# Reshaping a minibinder for a DnaB-like helicase N-terminal domain

The target was a Bacillaceae protein containing a DnaB-like helicase N-terminal domain. Its site was mostly helical, with hydrophobic side chains flanked by charged residues and loops.

Target sequence: MQNNYNDVYNIEAEQVVLGCILQKPELIKDATVKSEEFSWEKHQIIFKSMKALDKDGEPIDYVTLVSKLGNIKIEQIGGVSYLQQLGESVPSVEHLLHSYRIGLNITKRE

Starting binder, 70 residues in three helices: DPPFDMIDYFDEIAKRAEQTGNPEIKKLLPEFIEAAEALKKDPNNKELQDELIRIFLKLAMALIKDRKKQ

All structures and binding outcomes here came from computational prediction, not experiment. Replacements always refer to the binder, and improvements were carried into later designs.

## 1. Y9F, F10V and E37K

Binder Y9 rested on target A13, while F10 and E37 grazed target G103 and K108, respectively. The design scored about level with the start, which was retained. F9 kept the A13 contact, and neither V10 nor K37 engaged the target consistently.

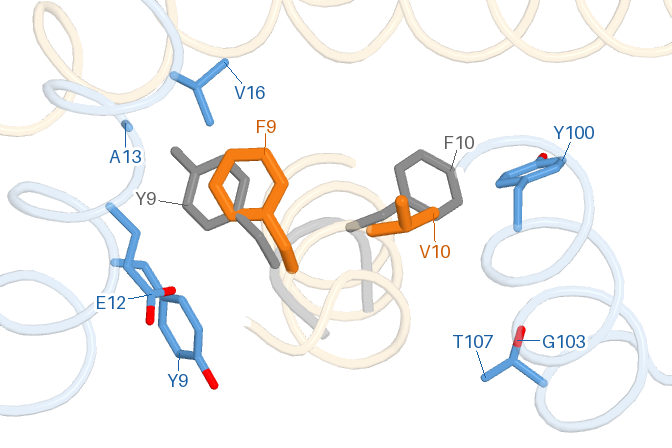
Y9F and F10V near target A13 and G103, with old side chains gray, new ones orange and target residues blue. Here and below, any dashes link polar atoms that lie close in one sampled model; a bond that most other predictions lack is treated as absent in the text.

## 2. A36Q, L57V and M61E

Binder A36 had no lasting contact, L57 touched target V17, L27 and D30, and M61 lay on target A31 and V33. Predicted binding was stronger, and all three were kept.

In a shifted pose, Q36 hydrogen-bonded to the backbone of target L96, and V57 met target C20. E61 preserved methionine's packing and added hydrogen bonds to the backbone of target T32 and V33. Satisfying exposed backbone groups may have helped, though no replacement was tested alone.

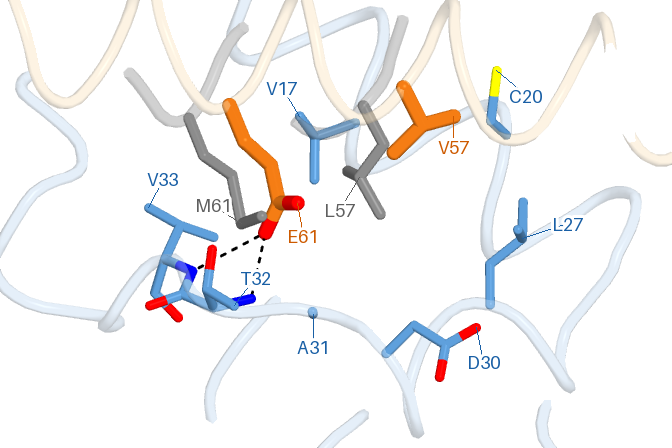
M61E and L57V beside target V17, C20, L27 and D30 to V33.

## 3. I13L, E61D and I64V

Binder I13 lacked a steady partner, E61 held the target's A31–V33 loop, and I64 covered target A13, E14, V17, V33 and E37. This design was inferior by the score.

L13 only brushed target Y9, and D61 kept the backbone hydrogen bonds. However, D61 stopped packing on target V33, and V64 lost V17 and E37 while gaining F38. The shorter side chains may have filled this region less well.

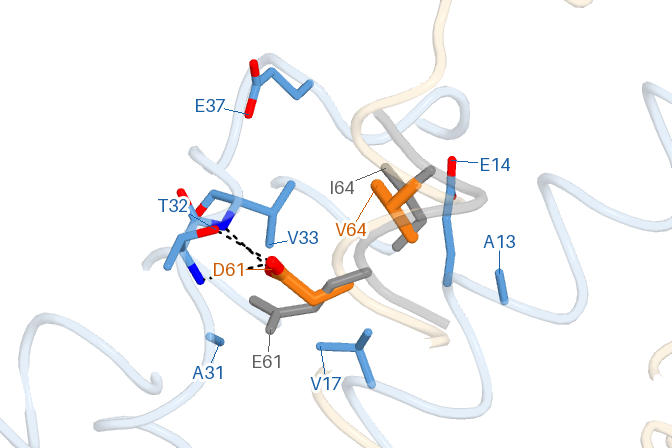
I64V and E61D with target A13, E14, V17, A31 to V33 and E37.

## 4. I7E, A60L and R67A

Binder I7 touched target H95, and A60 sat on target A13 and V16. R67 contacted target N10 and S39 and hydrogen-bonded to the target's E37 backbone. The design was superior by the score and became the best so far.

The pose moved, and L60 packed on target V16 and V17, while E7 and A67 hardly reached the target. Leucine plausibly covered the valines better than alanine, but its contribution was not isolated.

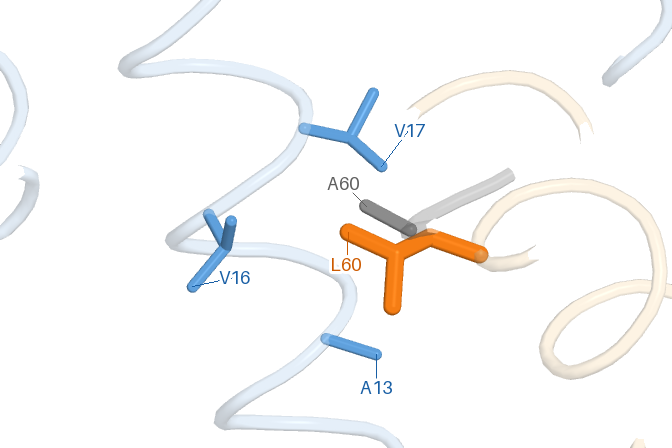
A60L against target A13, V16 and V17.

## 5. Y9H and L39V

Binder Y9 now lay against target E12 and V16, and L39 against target L97 and Y100. Predicted binding hardly changed, so neither replacement was adopted. With the pose altered, H9 hydrogen-bonded to E12 but left V16, and V39 retained only L97. The polar gain may have offset lost packing.

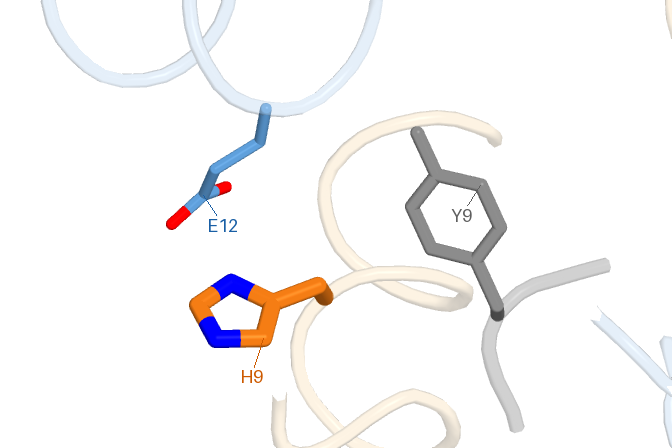
Y9H beside target E12, with the old binder overlaid on the new pose.

## 6. L52M

Binder L52 only skimmed target L96 and Y100. The score remained comparable, and leucine stayed. Methionine reached target V93, L96 and L97, but the binder shifted and lost contacts from F4, M6 and L39, apparently trading packing in one place for another.

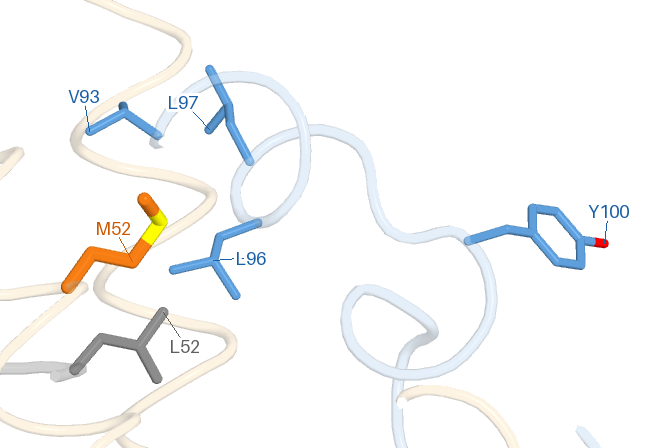
L52M among target V93, L96, L97 and Y100.

## 7. E12K, E61D and Q70T

Binder E12 touched target Y9 and sat near the like-charged target E12. Binder E61 held the target's A31–V33 loop, and Q70 had no regular contact. Predicted binding was weaker.

Yet K12 formed a salt bridge with target E12, and D61 kept its hold on the loop, while T70 stayed unengaged. Binder K68 did lose a hydrogen bond to the target's E36 backbone, but the contacts did not clearly explain the decline.

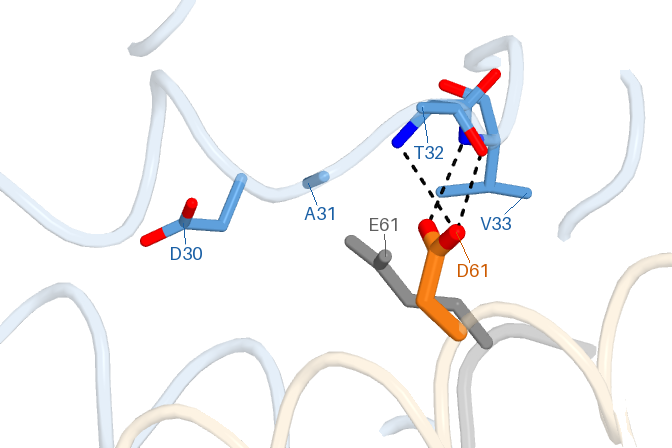
E61D next to target D30, A31, T32 and V33.

## 8. L39A

Binder L39 leaned on target L97 and Y100. The design tied with the best so far, which stood. A39 still touched Y100, and binder L52 gained contact with it too. As with valine earlier, the result suggested that bulk here was dispensable.

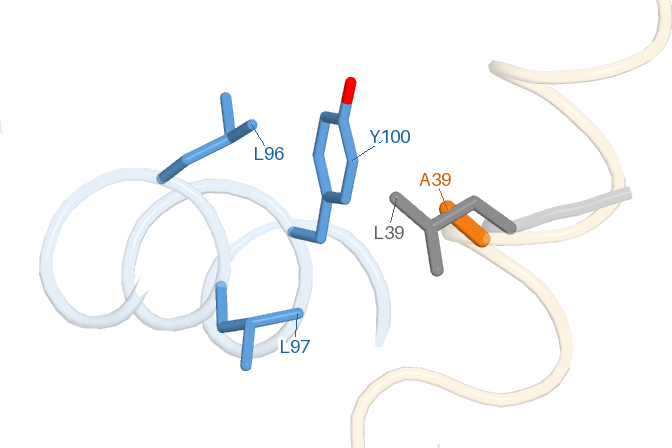
L39A near target L96, L97 and Y100.

## 9. I53A

Binder I53 packed against target V93. By the score, the alanine version was inferior. A53 barely reached target L96, and the pose changed, with binder F4, M6 and Y9 losing contacts. Isoleucine's hydrophobic bulk probably helped seat the binder.

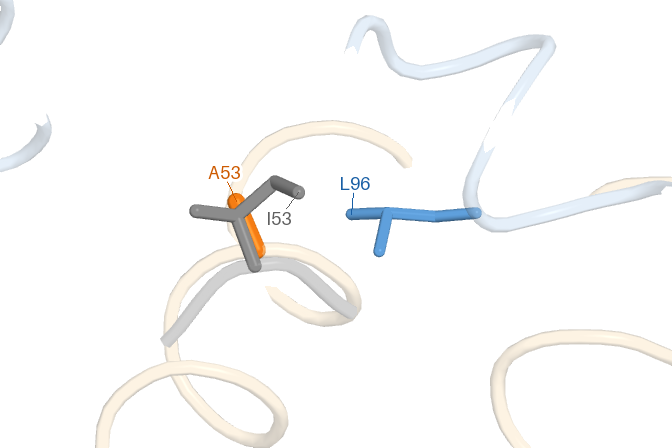
I53A near target L96, with the old binder overlaid on the new pose.

## 10. K40A

Binder K40 rested on target Y100. Predicted binding was essentially unchanged, and lysine was retained. A40 merely grazed target L97, but in the shifted pose binder Q36 picked up Y100 and regained its backbone hydrogen bond to target L96, perhaps compensating.

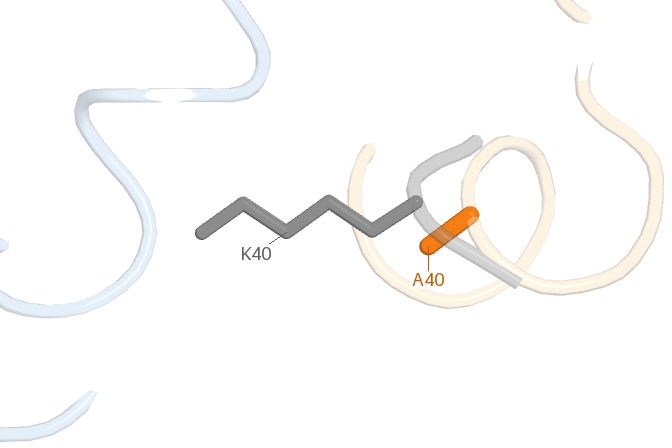
K40A with the old binder overlaid on the new pose and no target residue near enough to draw.

## 11. K58L and L63F

Neither binder K58 nor L63 contacted the target consistently. The pair proved superior by the score and was carried forward.

L58 just brushed target D30 and T32, and F63 had no stable partner. Nearby, binder E61 regained its backbone hydrogen bond to target V33, and I64 added packing on target V33 and F38. The benefit may therefore have been indirect, through the seating of the binder's third helix.

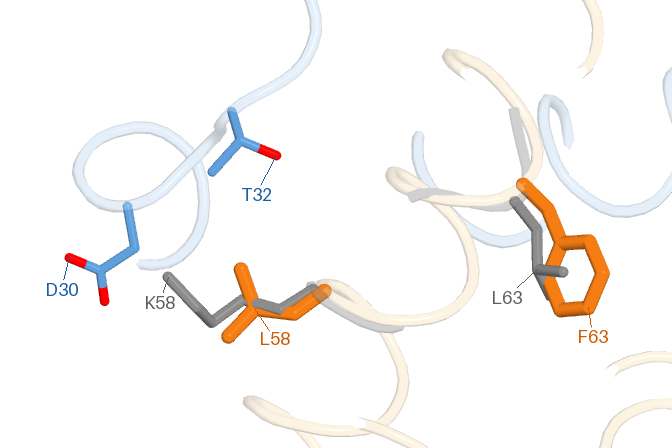
K58L and L63F with target D30 and T32.

## 12. P2F

Binder P2, in the N-terminal loop, had no persistent target contact. The score barely moved, and proline stayed. F2 found no partner either, so the ring seemed to add nothing.

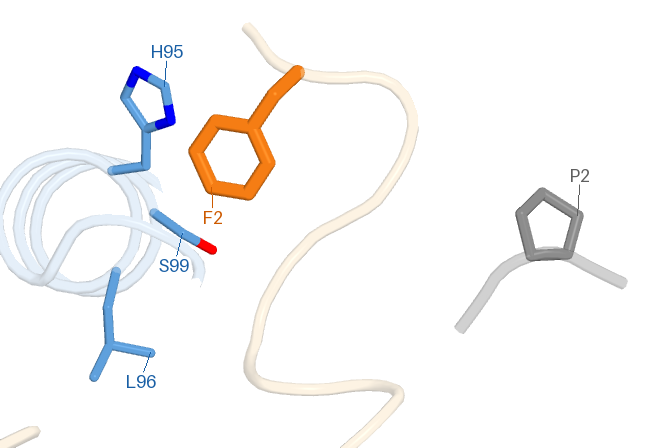
P2F with target H95, L96 and S99, the old binder overlaid on the new pose.

## 13. Y9F

Binder Y9 packed on target E12 and V16. Predicted binding became stronger, making this the best design so far.

F9 added target A13, and the pose shifted to bring binder P3 onto target Q85 and S89. Removing the hydroxyl probably suited the nonpolar A13–V16 surface. The same replacement had brought no gain in design 1, but there it had two companions and a different pose.

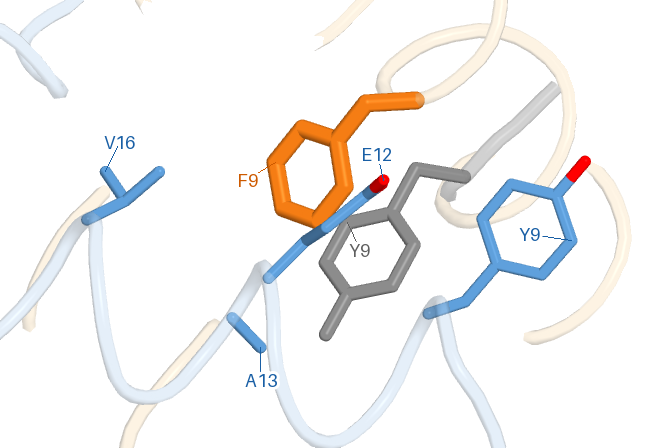
Y9F against target Y9, E12, A13 and V16.

## 14. E37K

Binder E37 had no steady partner on the target. Reversing its charge left predicted binding about the same, and the replacement was dropped. K37 also stayed clear, which probably explained why the charge mattered little.

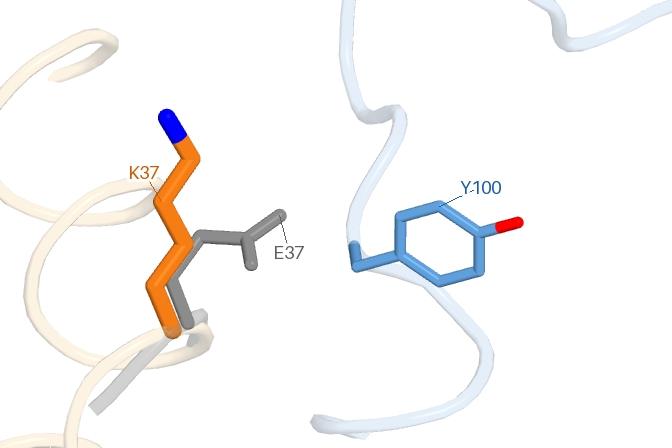
E37K with target Y100.

## 15. P2H and I64Y

Binder P2 now grazed target E88 and S89, while I64 nestled among target E14, V17, V33 and F38. This design was far inferior by the score.

H2 made no lasting contact. Y64 hydrogen-bonded to target E14 and the backbone of target E37 and S39, but lost V17 and F38. The pose changed, and binder P3 and F4 left target S89. Tyrosine may have been too large, although P2H could have shared the blame.

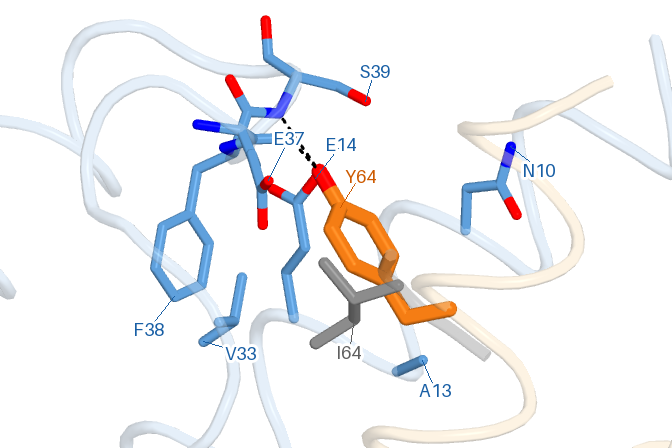
I64Y among target N10, A13, E14, V33 and E37 to S39.

## 16. F9N and Q70F

Binder F9 covered target E12, A13 and V16, and Q70 touched target Y5. Predicted binding was much weaker.

N9 barely met the target, F70 had no steady contact, and binder P3 and F4 lost packing as the pose moved. Since tyrosine and histidine had been tolerated at position 9, losing the ring was a likely cause, though it was not separated from Q70F.

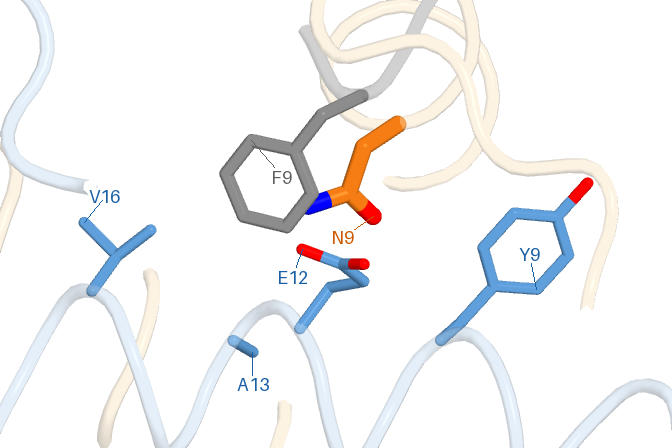
F9N beside target Y9, E12, A13 and V16.

## 17. A14M

Binder A14 made no sustained contact with the target. Methionine was superior by the score and was kept.

M14 had no steady partner either. Elsewhere, binder P3 gained target E88, M6 gained target V16, and D11 hydrogen-bonded to target H98, while binder F10 lost some packing. A subtle adjustment of the first helix was possible, but the cause remained uncertain.

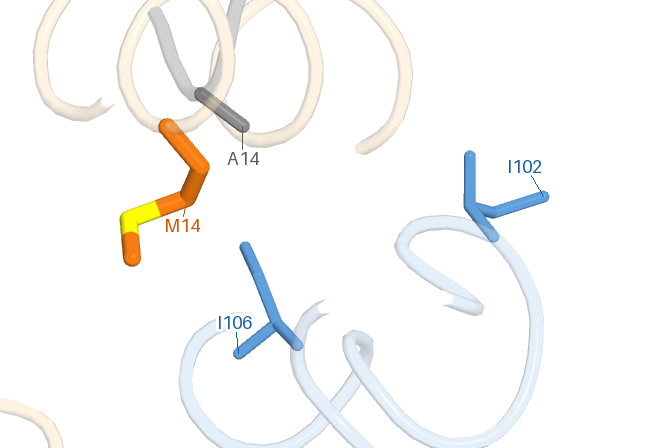
A14M with target I102 and I106.

## 18. R16Y, E61Q and I64A

Binder R16 lay on target Y9, E61 held the target's A31–V33 loop, and I64 packed on target E14, V17, V33 and F38. The design came out inferior by the score.

Y16 moved to target N6, and Q61 reproduced glutamate's contacts. A64 barely touched the target, so lost hydrophobic filling was a plausible, though unisolated, cause.

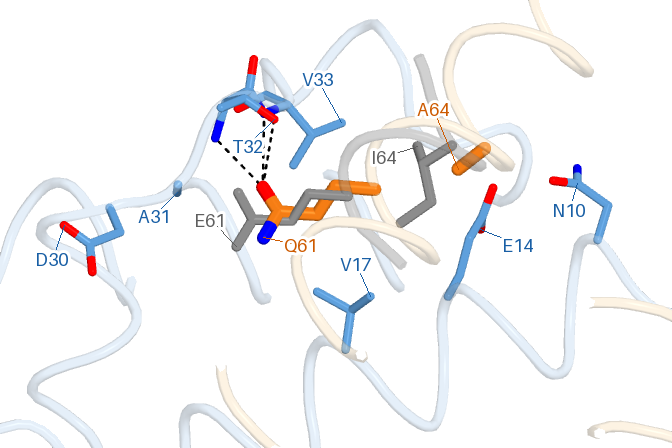
E61Q and I64A with target N10, E14, V17 and D30 to V33.

## What this target wants from a binder

Design 17 was best overall, far superior to the start by the score, with a confidently predicted interface. It carried I7E, Y9F, A14M, A36Q, L57V, K58L, A60L, M61E, L63F and R67A.

Final sequence: DPPFDMEDFFDEIMKRAEQTGNPEIKKLLPEFIEAQEALKKDPNNKELQDELIRIFVLLLEAFIKDAKKQ

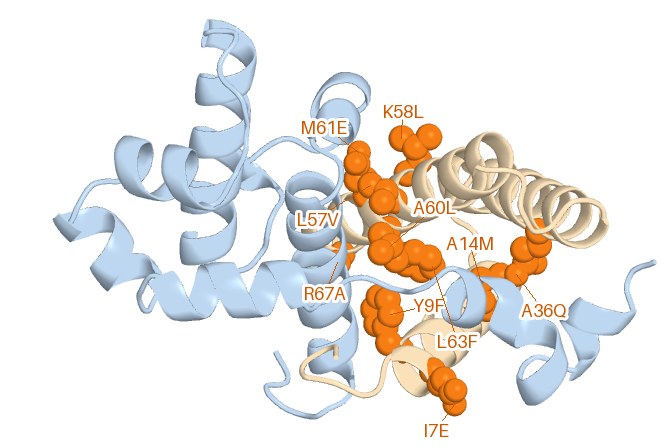
The final complex, with the target pale blue, the binder pale orange and side chains that differ from the start as orange spheres.

The predictions favored hydrophobic cover over target A13, V16 and V17, supplied by phenylalanine at binder position 9 and leucine at 60. They also favored isoleucine at 53, which ended beside target L96, and at 64, against target V17, V33 and F38. Around this packing, the preferred design used binder E61 and Q36 to hydrogen-bond to the target backbone at T32, V33 and L96. Methionine at 14 and the L58/F63 pair helped with little direct contact, while binder positions 37, 39 and 40 tolerated change.

The predictions argued against alanine at binder position 53. Less conclusively, because other replacements came along, they disfavored asparagine at 9, aspartate at 61, and smaller side chains or tyrosine at 64. New hydrogen bonds or salt bridges did not guarantee stronger predicted binding, especially when hydrophobic packing was lost.